A surface that mixes charged side chains with exposed hydrocarbon sets a binder a double problem: it has to cover the greasy parts without leaving a buried polar group short of a partner. The site considered here is such a surface, on a plasmid stabilization system protein from Maricaulaceae, and the binder is a 112-residue nanobody. All structures are computed, and the effect of each replacement is inferred from the modeled interface rather than measured.

Target sequence: MRIELSTRAAADLRNLYLQGAEDFGILQAENYLATLEDSLRLIGEFPYAGTAGNSTDPTLRAYSVKSHRILYRIRDGSVPLIIRILHARQLPPELA

Starting nanobody: EVQLVESGGGLVQAGGSLRLSCVASGITISGDLMAWYRQPPGNERDWVATIDDGGTTYADSVKGRFTVSRDNAKNTLYLQMNSLEPEDTATYYCWDIDNLIWGQGTLVTVSS

In silico complex, binder last:
């Protein structure tokens, strides 16, 4: 059971790790990255685990993990597409 | 520098048609997950339609009447609106979900 990371989501993940390592040290950044990776695996196994926003495209979901949100799209016949990994304050209200 | 600009809104009689355009500058929209939303007067924004490389999806209220398309050469997203009803009256926004950028909106008024 897998997911597909968009180019932008992969960059989000790298930047999150690098910023976390700079701000909190490598061990904290690695632990947080591991938590995010577990959440991505869970999304691949349970695509409907995230929440849909009010009055929004029903194929778009956000999964909450700590202070971040994983924005992804459910696709018929394909694995979920991870679109962005955003801080909670960055998630548009239409998708919350 | 980076923006989405909607146009094509206006006043139209019920049963009429309009085509909205969303022109992007500063980014390339080809391959992006994009959407049309609308905000009826006094209400929240509602989803209208979404497009990506895999196809299009529509809200039930517009299905069969509205069509989203994209012209990559013109860096433009379109919304063709047919069989317009007074309940379609709203400000229409395009949204590039990949880039998290909204347009400023174009007002569509459908009269009886």
């Amino acid at each position: 059971m897998r997911i597909e990371l968009s180019t932008r989501a992969a960059a989000d993940l790298r930047n999150l790790y690098l910023q976390g390592a700079e701000d909190f040290g490598i061990l904290q950044a690695e632990n947080y990255l591991a938590t995010l990776e577990d959440s991505l695996r869970l999304i691949g196994e349970f695509p409907y685990a995230g929440t849909a926003g009010n009055s929004t495209d029903p194929t778009l979901r956000a999964y909450s993990v700590k202070s971040h949100r994983i924005l992804y799209r459910i696709r018929d016949g394909s694995v979920p597409l991870i679109i962005r990994i955003l801080h909670a304050r960055q998630l548009p209200p239409e998708l919350a | 520098e980076v923006q989405l600009v909607e146009s094509g809104g206006g006043l139209v009689q019920a049963g009429g048609s309009l085509r909205l355009s969303c022109v992007a500058s500063g980014i390339t929209i080809s391959g992006d997950l994009m959407a049309w939303y609308r905000q009826p007067p006094g209400n929240e924004r509602d989803w209208v339609a979404t497009i990506d490389d895999g196809g299009t999806t529509y809200a039930d209220s517009v299905k069969g009447r509205f069509t989203v398309s994209r012209d990559n050469a013109k860096n433009t997203l379109y919304l063709q609106m047919n069989s317009l009803e007074p309940e379609d009256t709203a400000t229409y926004y395009c949204w590039d979900i990949d880039n998290l950028i909204w347009g400023q909106g174009t007002l569509v008024t459908v009269s009886s």

Numbering runs sequentially along each chain, not by an antibody scheme. In the starting model, the nanobody's framework meets the target's S55–P58 loop and helical E94. CDR1 and CDR2 face the target's D57, R73 and I83, while CDR3 reaches R8, R84, L86, P92 and L95. Every replacement is in the nanobody and is made on the current lead, which at first is the starting sequence.

Consider T50D, which is predicted to worsen binding greatly. T50, in CDR2, hydrogen-bonds to the target's D57. The variant has no reliable pose, but a likely cause is that aspartate swaps a hydroxyl donor for a negative charge next to another carboxylate. The lead keeps T50.

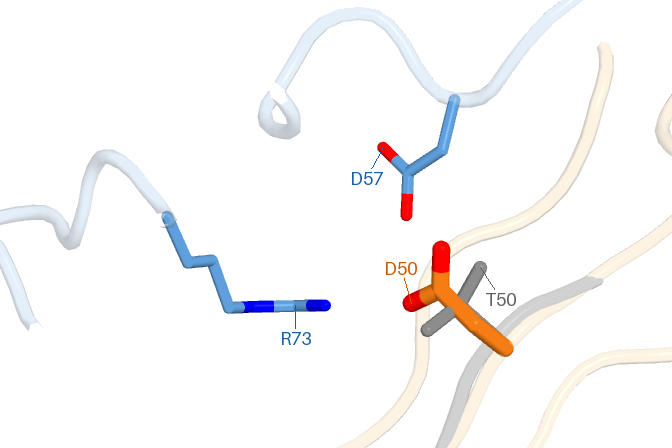
T50D laid onto the lead's pose near target D57 and R73, with the old side chain gray, the new one orange and target residues blue. Only one of the repeated predictions is pictured each time, with dashes for its possible hydrogen bonds; the description keeps to bonds found in a majority of the models.

With N99H, predicted affinity roughly matches the current lead. In CDR3, N99 hydrogen-bonds to the target's R8, whereas histidine rests against that arginine. One modest interaction seems to stand in for another, and the replacement is not kept.

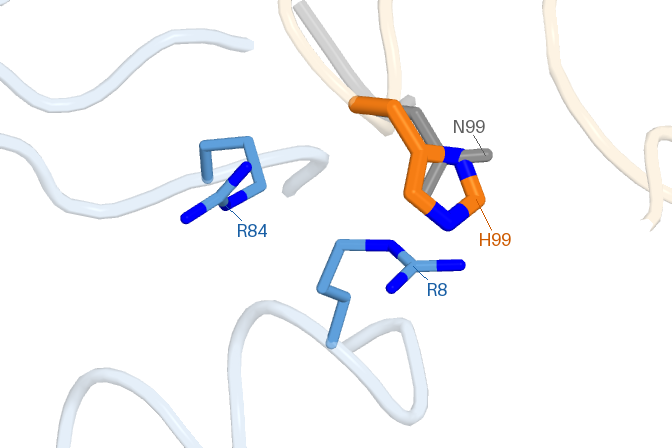
N99H beside target R8 and R84.

The D52L+W95P variant is modeled as a much weaker binder than the current lead. It gives up the salt bridge from CDR2's D52 to target R73, along with the packing of CDR3's W95 on target P92 and L95. Leucine cannot pair with a charge, and proline offers little of tryptophan's broad face. No dependable complex emerges, and either change could be responsible. Both are dropped.

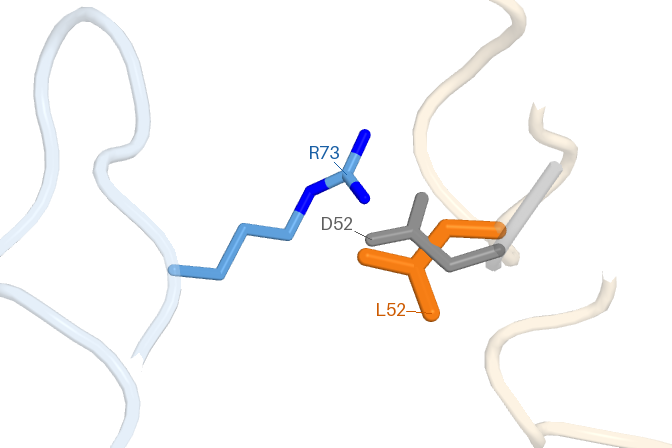
D52L placed on the lead's pose, with target R73.

Under L100G, predicted affinity goes down. L100, in CDR3, lies against the target's L86 and P92. Glycine removes that hydrophobic cover and may also loosen the loop, though the model cannot place the variant with confidence. Leucine stays.

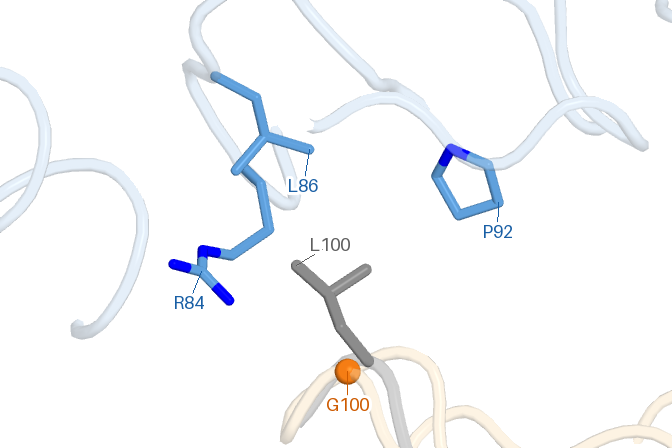
L100G overlaid on the lead's pose, with target R84, L86 and P92.

The modeling suggests that T50W+D52Q loosens binding sharply. These CDR2 positions supply the hydrogen bond to target D57 and the salt bridge to R73. Tryptophan may be too large for the first role, and glutamine lacks the charge for the second. The pose is uncertain, the effects cannot be separated, and neither replacement is retained.

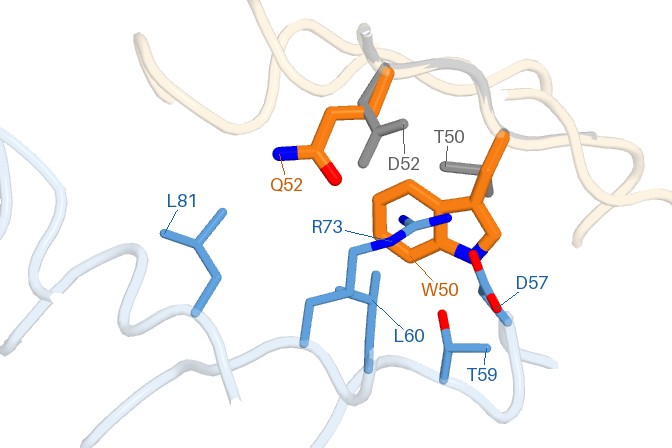
T50W+D52Q on the lead's pose, among target D57, T59, L60, R73 and L81.

Consider T57A, which is expected to worsen binding. The nanobody's T57, in CDR2, only grazes the target's D57 and R73, and alanine grazes just D57. Although framework R45 gains contact with target E94, the nanobody's L33, L100 and W102 lose their packing on I83, P92 and E94, respectively. The threonine may help seat the wider interface, and it stays.

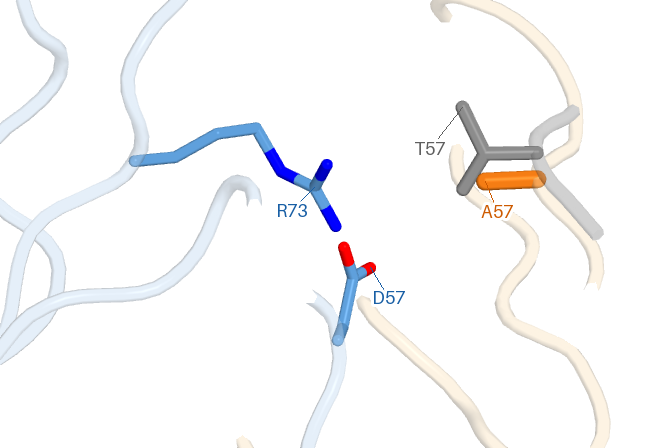
T57A near target D57 and R73.

With I97P, computed affinity falls far below the current lead, and the replacement is discarded. CDR3's I97 makes only glancing contact with target L60 and L71, which hardly explains so large a loss. With no trustworthy pose to inspect, one possibility is that proline, which restricts the backbone and lacks an amide hydrogen, distorts the loop.

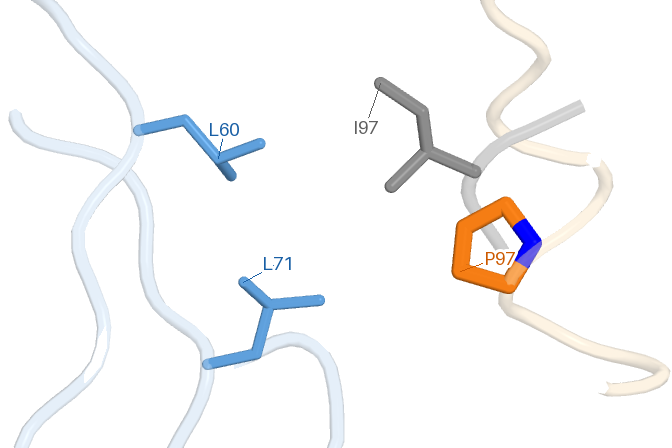
I97P beside target L60 and L71.

The L33F+I97Q+L100I variant is predicted to be a far weaker binder. In the lead, CDR1's L33 packs against target R73 and I83, I97 sits near L60 and L71, and L100 covers L86 and P92. The variant enlarges the first, makes the second polar and moves the branch point of the third. Any of these could spoil the fit, and no convincing pose is available to tell them apart. None is kept.

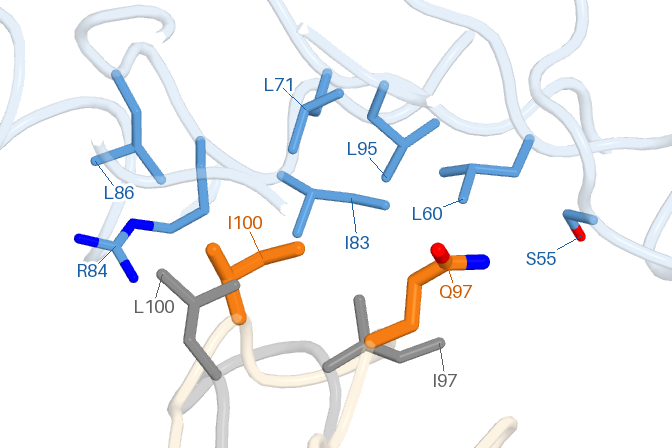
L100I and I97Q, with target residues including L60, L71, I83 and L86.

Under D98N, predicted affinity goes up. This CDR3 position hydrogen-bonds through its backbone to target R84 both before and after, while the nanobody's T57 gains a hydrogen bond to target D57. A neutral amide may be cheaper to shield from water than a carboxylate, but the local contacts do not account for the gain. This variant becomes the current lead.

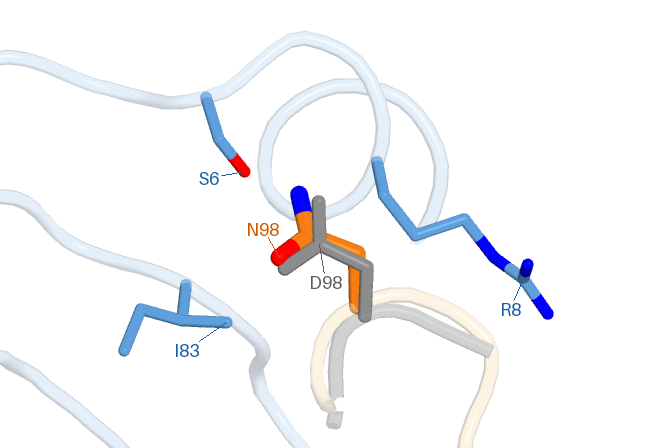
D98N near target S6, R8 and I83.

The modeled complex suggests that L33F+I51L loosens binding. L33 now rests on target L60 and R73, and phenylalanine adds I83, while CDR2's position 51 loses its faint contact with R73. The nanobody's T57 also loses its bond to target D57, and W95 comes off E94. Extra bulk may shift neighboring contacts, though I51L could equally be the cause. The lead is unchanged.

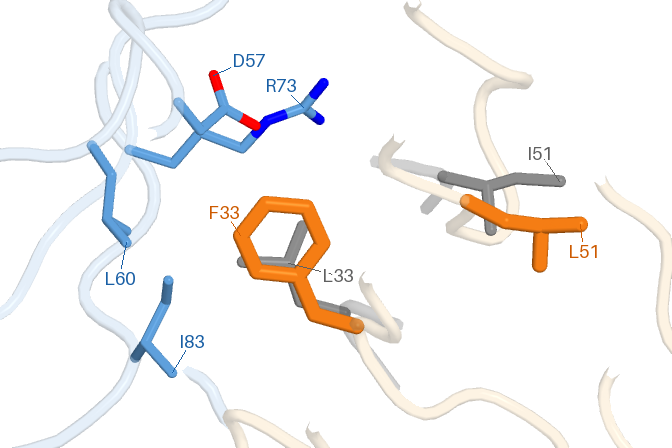
L33F+I51L with target D57, L60, R73 and I83.

Consider T57S+N98T, which is predicted to improve binding. The lead's T57 hydrogen-bonds to target D57 and R73, and serine retains only the bond to R73. T98 keeps the backbone bond to target R84 and adds packing against R8, plausibly helped by its methyl group. This comparison cannot divide the credit, and both replacements are carried forward.

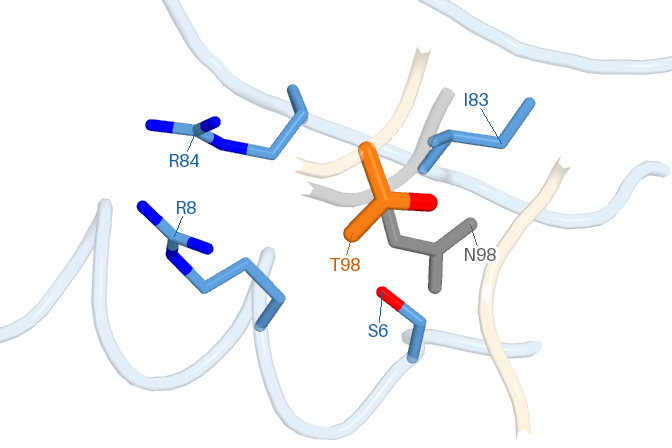
N98T among target S6, R8, I83 and R84.

With G55S+T56I+N99D, predicted affinity rises above the current lead. In CDR2, the new serine hydrogen-bonds to target R73, which glycine only brushed, and position 56 remains peripheral. D99 turns the hydrogen bond with target R8 into a salt bridge. The framework also shifts: Y37 moves its hydrogen bond from target T56 to the backbone of target S55, and W47 moves its backbone bond from S55 to T56. L33 leaves target L60. Better partners for the arginines are a reasonable explanation, though no replacement is isolated. All three enter the lead.

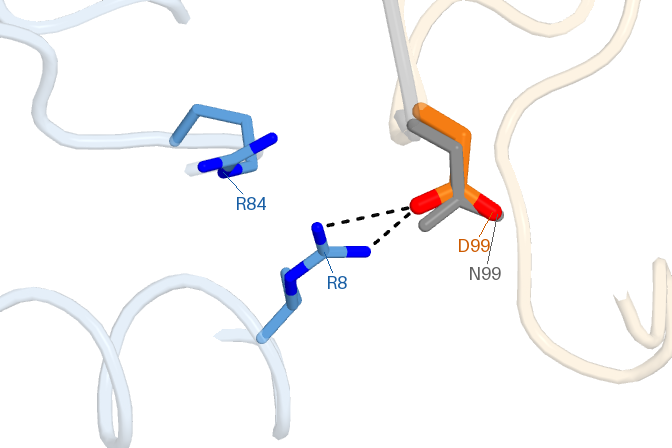
N99D with target R8 and R84.

The T98N variant, set against the current lead, is a much weaker binder in the prediction. Asparagine keeps the backbone bond to target R84 but loses the packing on R8. Farther away, the nanobody's T50 loses a backbone bond to R73, D52 loses contact with L81, and W102 loses a hydrogen bond to E94. This single reversal suggests that threonine contributed to the earlier gain, perhaps because its branched side chain steadies CDR3. T98 stays.

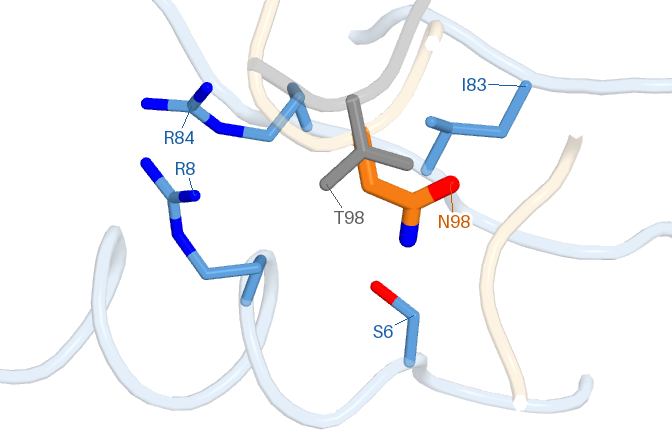
T98N near target S6, R8, I83 and R84.

Under L33I+S57W, expected affinity drops steeply. Isoleucine keeps leucine's contact with target I83 but not with R73. Tryptophan trades serine's hydrogen bond to R73 for packing on target T59. Although I97 gains contact with target L60, the links from T50 to R73, D52 to L81 and W95 to E94 disappear. Disruption around R73 is a plausible cause, without pointing to either replacement alone. Both are rejected.

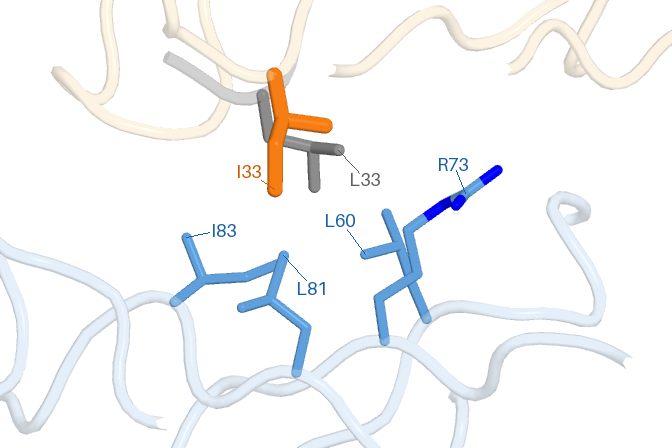
L33I with target L60, R73, L81 and I83.

The modeled complex suggests that L33V tightens binding. Valine also keeps I83 and gives up R73 on the target, and T50's backbone bond to R73 is lost. In return, D52 gains a salt bridge with target R75, the nanobody's S55 packs against R75, and W95 reaches target L60. The smaller side chain may let its neighbors settle closer, so losing position 33's contact with R73 need not be harmful. L33V joins the lead.

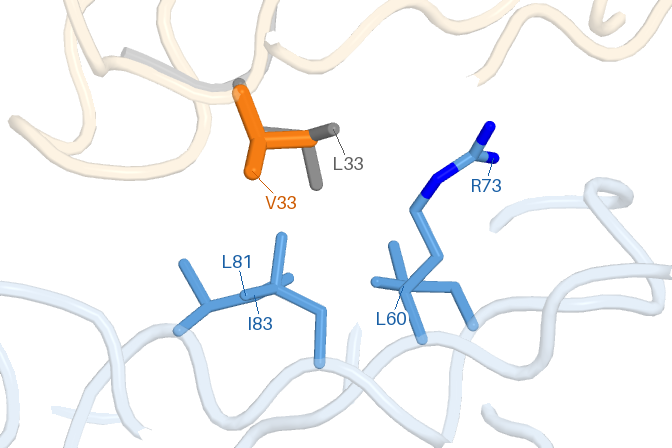
L33V with target L60, R73, L81 and I83.

Consider I97N+D99Y+L100V, which is predicted to worsen binding severely. It puts an amide where I97 packs on target L60, removes the charge that pairs with R8, and shortens the side chain covering L86 and P92. Each is a credible liability, but the model finds no secure pose and the blame cannot be assigned. The lead stands.

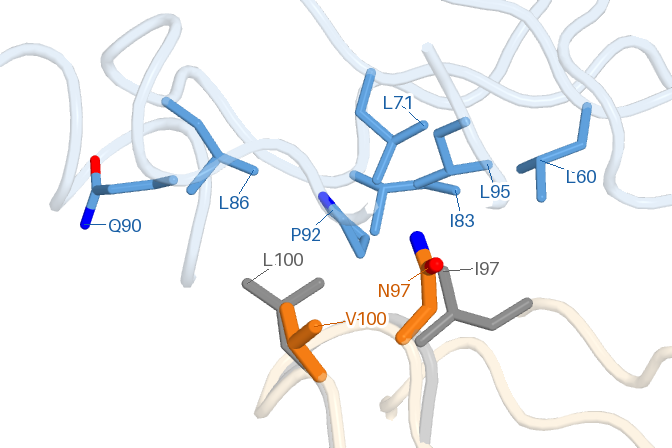
L100V and I97N laid onto the lead's pose, with target residues including L60, L71, L86 and P92.

The best design overall carries L33V+G55S+T56I+T57S+D98T+N99D. It has a confidently modeled interface and is predicted to bind far better than the starting nanobody.

Final sequence: EVQLVESGGGLVQAGGSLRLSCVASGITISGDVMAWYRQPPGNERDWVATIDDGSISYADSVKGRFTVSRDNAKNTLYLQMNSLEPEDTATYYCWDITDLIWGQGTLVTVSS

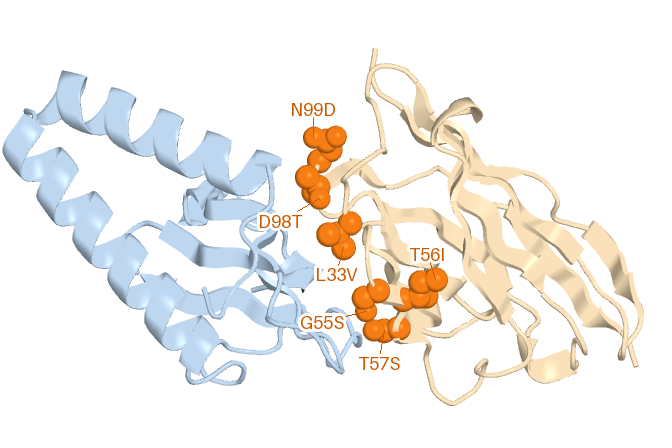
The final complex, with the target pale blue, the nanobody pale orange and side chains that differ from the start as orange spheres.

For this target, the predictions favor acids and small hydroxyl groups facing the arginines. In CDR2, D52 pairs with target R73 and R75, serines at 55 and 57 hydrogen-bond to R73, and T50 bonds to target D57. In CDR3, D99 pairs with target R8, while T98 packs on R8 and bonds through its backbone to R84. Threonine at 98 and a compact valine at 33, against target I83, each have support from a single replacement.

The nonpolar patches appear to want hydrophobic cover, with W95 and I97 on target L60, W95 also on L95, and L100 on L86 and P92. Framework Y37, D46 and W47 hold the target's S55–P58 loop and W102 meets E94, although these positions are untested.

The predictions argue against an acid at 50, alanine at 57, proline at 97, glycine at 100 and a return to asparagine at 98. Bulky aromatics at 33, 50 or 57, polar residues at 97 and loss of the charge at 52 also look unfavorable, but that evidence comes only from combined replacements.